# A nanobody against Spironucleus salmonicida frataxin

The target is frataxin from Spironucleus salmonicida, a member of a protein family associated with iron-sulfur cluster assembly.

Target sequence: MTYSLQVTSVLNNIQSLVEKALNVDTQLSYGVLQFPANNGQYVLNKQNPTQQLWLSSPVSGPSHFDLVDGKFKRNGVEISDLLKRELGIE

The site consists mainly of strands and neighbouring loops. The binder is a 118-residue nanobody, numbered sequentially rather than by an antibody scheme.

Starting binder: QVQLVESGGGLVQPGGSLRLSCAASGFTFTDYWMNWYRQVPGQGLEWVTSILDDGSTRYADSVKGRFTVSRDNPKSTVSLQMNSLKPEDTGVYYCMARGLRASLPDHWGQGTQVTVSS

This is the structural model for those sequences.
């Protein structure tokens, strides 16, 4: 599965997760997902040149996740798991 | 061999200023985003600011307009100018280097104490 397909799938999945769990409106356009939470604005954006997914979190700051076996990870942590922890989602 | 050493912390009155410095060694400084975090009494670790490899900056809402981060790549240092300090800014400030690639480990400093008290 290509990077483009995988990053799109992950952003769509995160959008669904956030909208269901937080009852907030999100914006997903041009590979950029944004939503308000934790007294700030979360931004996730694709980074084609490095084949990464970048996160700007009001809790943990900016970070980036590499594509590993179909998932976006940093230091062994998948981006969706980090977001669940920060947002209080089971 | 890898080191991040923070300095410049201390005691200051509300409304005062401090300048923190973080000296890096043992890794290729330009391959890293540099970050400041703080441990505030009674709270968890809080992200404060970041400066990316291209020099662009990010700030937590609580410090925007008061704090300025900068980096000096030839000297392998990052600095944090803290103005208009408040008692809420009291805490241990940590420098952290976040590598641009998954193969580059994160590096943490030991911290420097900032106390804002009247």

Every structure and binding effect here is computed, not measured. Each variant is built on the baseline, meaning the best design so far, and compared with it.

## 1. R98L

In CDR3, binder R98 hydrogen-bonds to the backbone of target P62 and packs against S63 and R74, despite sharing R74's charge. Relative to the baseline, R98L makes a far poorer predicted binder. No reliable pose emerges. Leucine removes the charge repulsion, but arginine's reach and hydrogen bonding probably matter more.

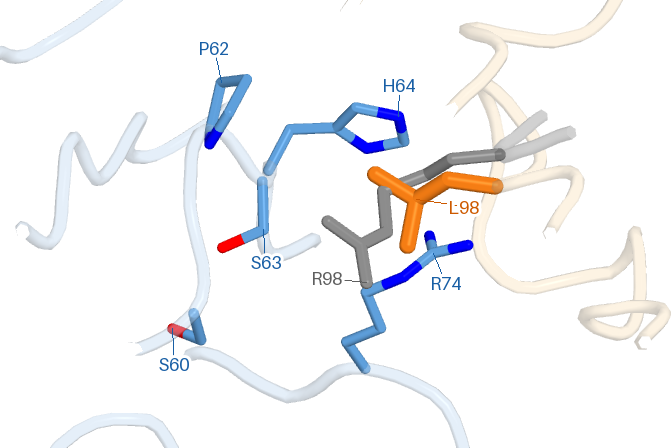
R98L near target P62, S63 and R74, with the old side chain gray, the new one orange and target residues blue. The close-ups each come from a single predicted structure, whose polar contacts are dashed; the text follows the consensus of the predictions, so the two can differ.

## 2. S50N

Binder S50, in CDR2, rests against target P62. The S50N form is predicted to perform far worse than the baseline. Its placement is uncertain; a polar amide may be a poor partner for the proline ring.

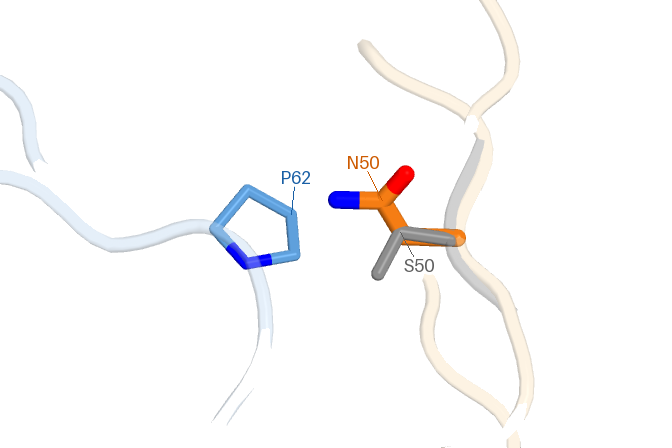
S50N laid onto the earlier pose, with target P62.

## 3. G99N

The backbone of binder G99, in CDR3, hydrogen-bonds to target H64 and R74. G99N appears highly detrimental to predicted binding. The model finds no convincing pose, perhaps because the loop needs glycine's flexibility or lacks room for a side chain.

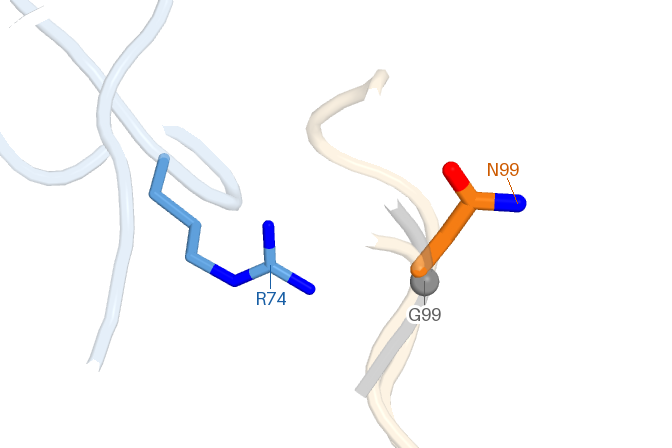
G99N laid onto the earlier pose, with target R74.

## 4. G99L

Leucine now replaces the same glycine, whose backbone meets target H64 and R74. The G99L variant is predicted to bind far less avidly than the baseline, again without a dependable pose. Polar and nonpolar replacements fare alike, suggesting a constraint on shape.

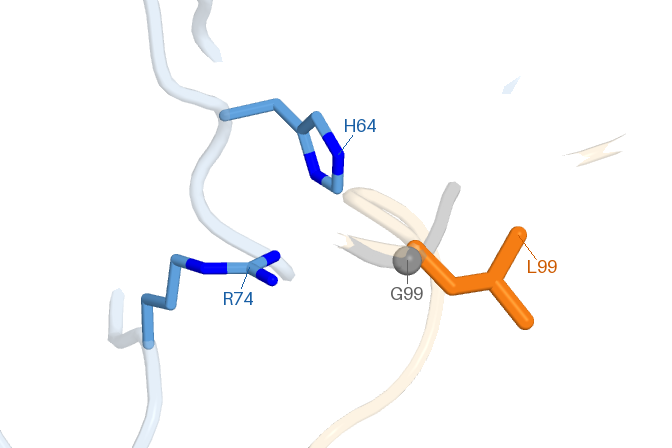
G99L laid onto the earlier pose, with target H64 and R74.

## 5. L52I

Binder L52, in CDR2, only grazes target W54 and P62. With L52I, the predicted hold on the target is looser, and the pose is uncertain. Such light contacts do not explain the loss, though branching nearer the backbone might disturb the loop.

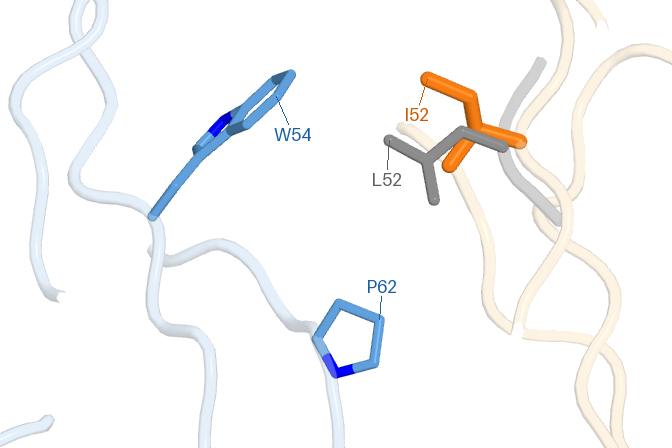
L52I with target W54 and P62.

## 6. W33I

In CDR1, binder W33 lies against target W54, P62, S63 and H64. Relative to the baseline, W33I makes a better predicted binder and is carried forward.

I33 keeps only the P62 and H64 contacts, and binder G99 loses its bond to H64. However, binder W47 gains packing on target P58, and binder R98 bonds to the backbone of target S60. The smaller side chain may let its neighbours settle more closely.

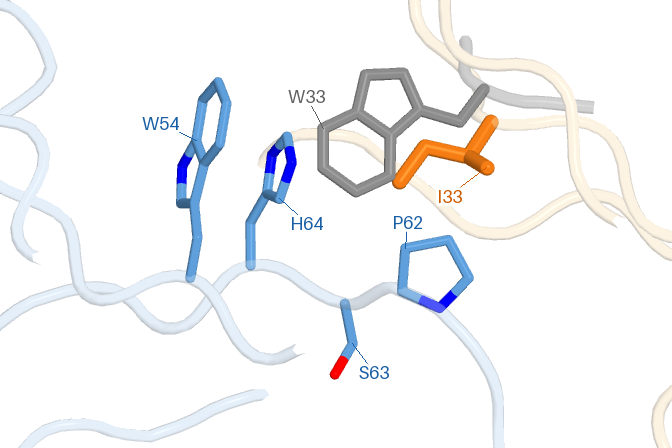
W33I with target W54, P62, S63 and H64.

## 7. S56D, L100K and L104Q

Binder S56, in CDR2, has no lasting target contact. In CDR3, the L100 backbone bonds to target Q52, while L104 brushes target N75. This triple variant is predicted to outperform the baseline, and all three replacements stay.

K100 keeps the Q52 bond and adds packing on target H64, Q104 makes a backbone hydrogen bond with target R74, and D56 remains out of steady contact. The CDR3 contacts could explain the gain, but no replacement can be credited individually.

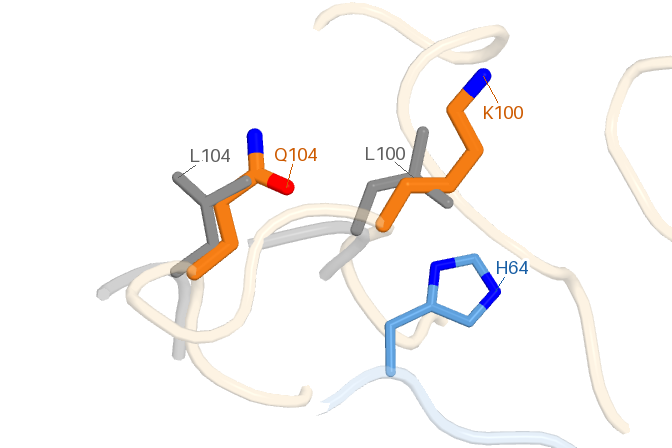
L100K and L104Q with target H64.

## 8. S50F

Binder S50 sits against target P62. S50F appears detrimental to predicted binding.

F50 packs on target W54 and P62, and binder N35, R98 and Q104 gain contacts, but I33 loses target H64. The ring may displace its neighbours. Both replacements tried here favor keeping serine, though size alone cannot explain why asparagine fares worse than phenylalanine.

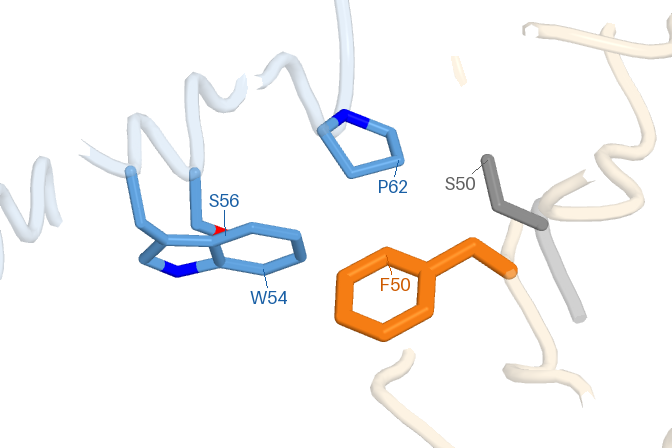
S50F with target W54, S56 and P62.

## 9. R58F

Binder R58, in CDR2, makes only glancing contact with target S56. The R58F variant is predicted to bind more avidly and becomes the baseline.

F58 packs on target P62, and binder W47 gains target V59. Aromatic rings pair well with proline, which probably outweighs two losses: binder Y37's bond to the target S60 backbone and binder A102's packing on target D66.

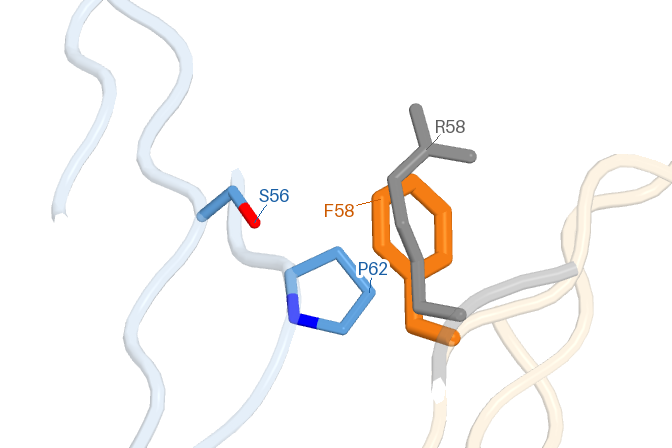
R58F with target S56 and P62.

## 10. L52R

By now, binder L52 packs against target P62. L52R makes the predicted hold far looser.

The pose shifts, and R52 finds no stable partner. Binder W47 loses target V59, while binder R101 loses its bond to target T50 and its packing on Q52. Together with L52I, this suggests that both leucine's shape and its nonpolar character matter.

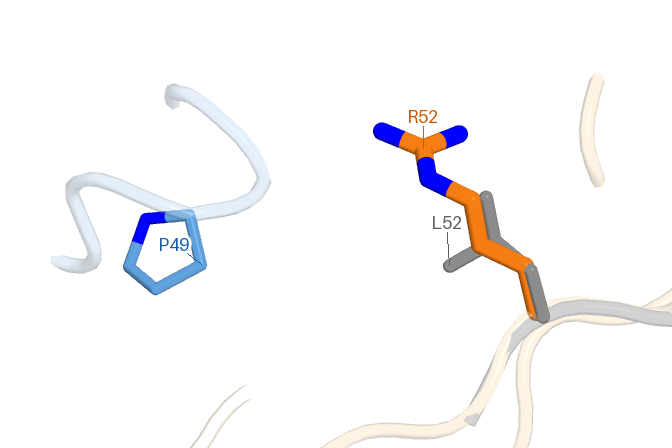
L52R with target P49, the old binder laid onto the new pose.

## 11. R101E

Binder R101, in CDR3, bonds to the backbone of target T50, packs on T50 and Q52, and forms a salt bridge with D66. Relative to the baseline, R101E makes a much poorer predicted binder. No trustworthy pose remains, plausibly because glutamate turns attraction to D66 into repulsion and cannot donate the hydrogen bond.

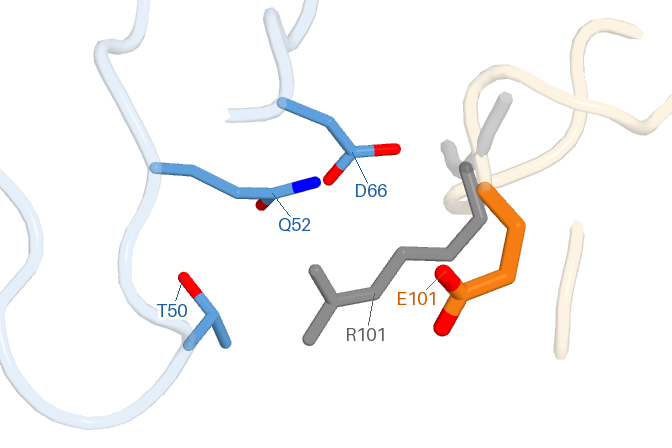
R101E laid onto the earlier pose, with target T50, Q52 and D66.

## 12. A102R

The backbone of binder A102, in CDR3, hydrogen-bonds to target D66. The A102R form is predicted to perform far worse than the baseline and cannot be placed reliably. Although arginine complements aspartate's charge, its bulk may prevent the close backbone approach.

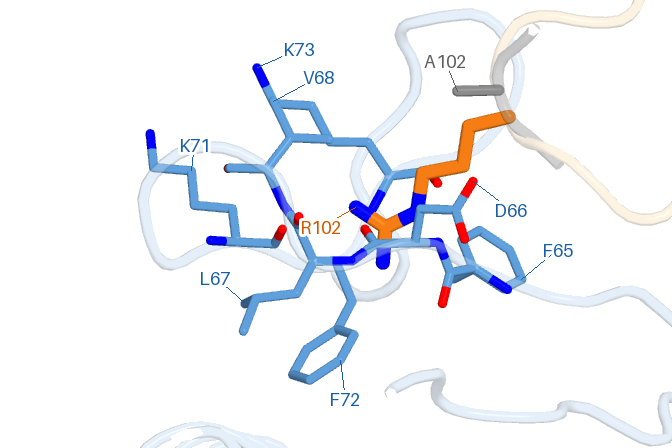
A102R laid onto the earlier pose, with target residues including F65, D66 and K73.

## 13. F58K, R101S and A102V

Binder F58 packs on target P62, R101 engages target T50, Q52 and D66, and the A102 backbone bonds to D66. Together, these replacements appear severely detrimental to predicted binding. The pose is unresolved. Losing both the aromatic ring and the salt bridge is a plausible cause, but the three effects cannot be separated.

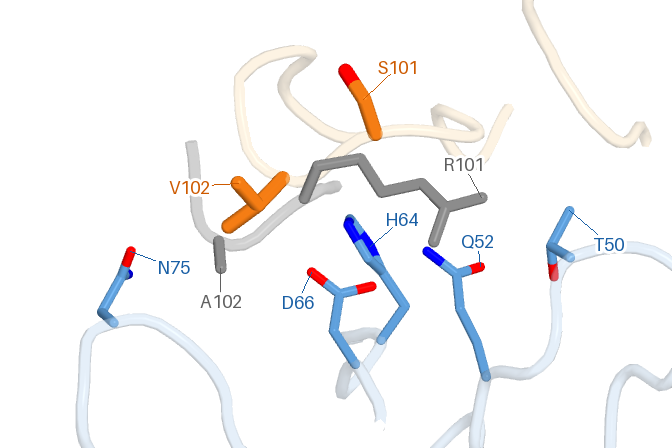
R101S and A102V with target T50, Q52, H64, D66 and N75.

## 14. K100D

Binder K100 packs on target H64 and bonds through its backbone to target Q52. The K100D variant is predicted to bind less avidly than the baseline.

D100 keeps both contacts and adds a hydrogen bond to H64. Binder A102 also gains contacts with target D66 and N75, but R101 loses its packing on Q52. The contacts alone do not explain the decline; a negative charge in the loop facing D66 may contribute.

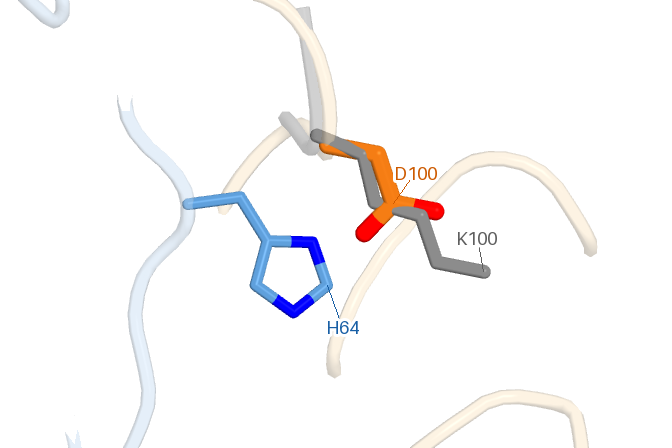
K100D with target H64.

## 15. F58L, G99R and D106K

Binder F58 rests on target P62, and G99 now only skims target R74. Binder D106, in CDR3, forms a salt bridge with R74 and a hydrogen bond with target N75. With all three replaced, the predicted hold is far looser, and no credible pose emerges. Two new positive charges near R74 and the loss of glycine are likely liabilities, though none is isolated here.

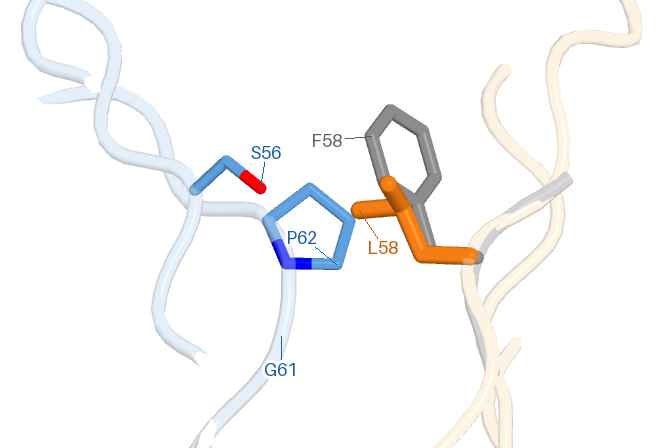
F58L laid onto the earlier pose, with target S56, G61 and P62.

## 16. F58S

Binder F58 presents its ring to target P62. Relative to the baseline, F58S makes a poorer predicted binder. S58 scarcely reaches the proline, supporting the inference that aromatic packing is valuable here.

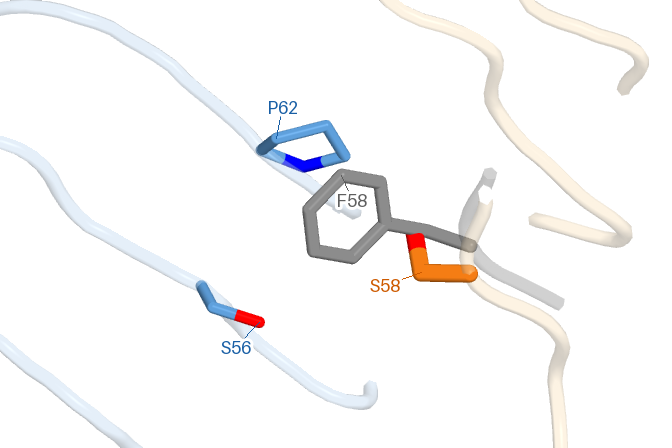
F58S with target S56 and P62.

## What the target asks of a binder

The best design is variant 9, carrying W33I, S56D, R58F, L100K and L104Q. It is predicted to bind far better than the starting nanobody, with a confidently modelled interface.

Final binder: QVQLVESGGGLVQPGGSLRLSCAASGFTFTDYIMNWYRQVPGQGLEWVTSILDDGDTFYADSVKGRFTVSRDNPKSTVSLQMNSLKPEDTGVYYCMARGKRASQPDHWGQGTQVTVSS

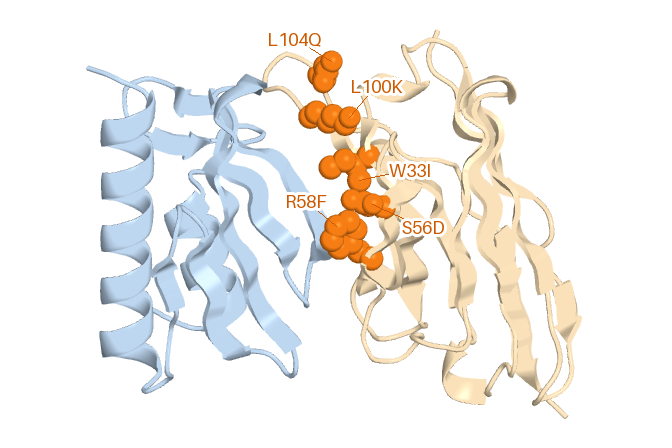
The final complex, with the target pale blue, the binder pale orange and side chains that differ from the start as orange spheres.

The predictions favor a fitted, mostly nonpolar cradle around target P62. On the binder, that means isoleucine rather than tryptophan at 33, a small serine at 50, leucine at 52 and an aromatic ring at 58. Framework W47, never varied, covers target P58 through G61.

In CDR3, they favor polar anchors: R98 for the backbone of target S60 and P62, R101 for target T50 and D66, and lysine over aspartate at 100, beside target H64. Binder D106 pairs with target R74 and N75, though it is never tested alone.

The predictions argue against a side chain at binder position 99, bulk at 102, acidic residues at 100 or 101, and arginine at 52. Extra contacts are not enough, as S50F and K100D show: the favored side chains seem to be those that fit while leaving their neighbours well seated.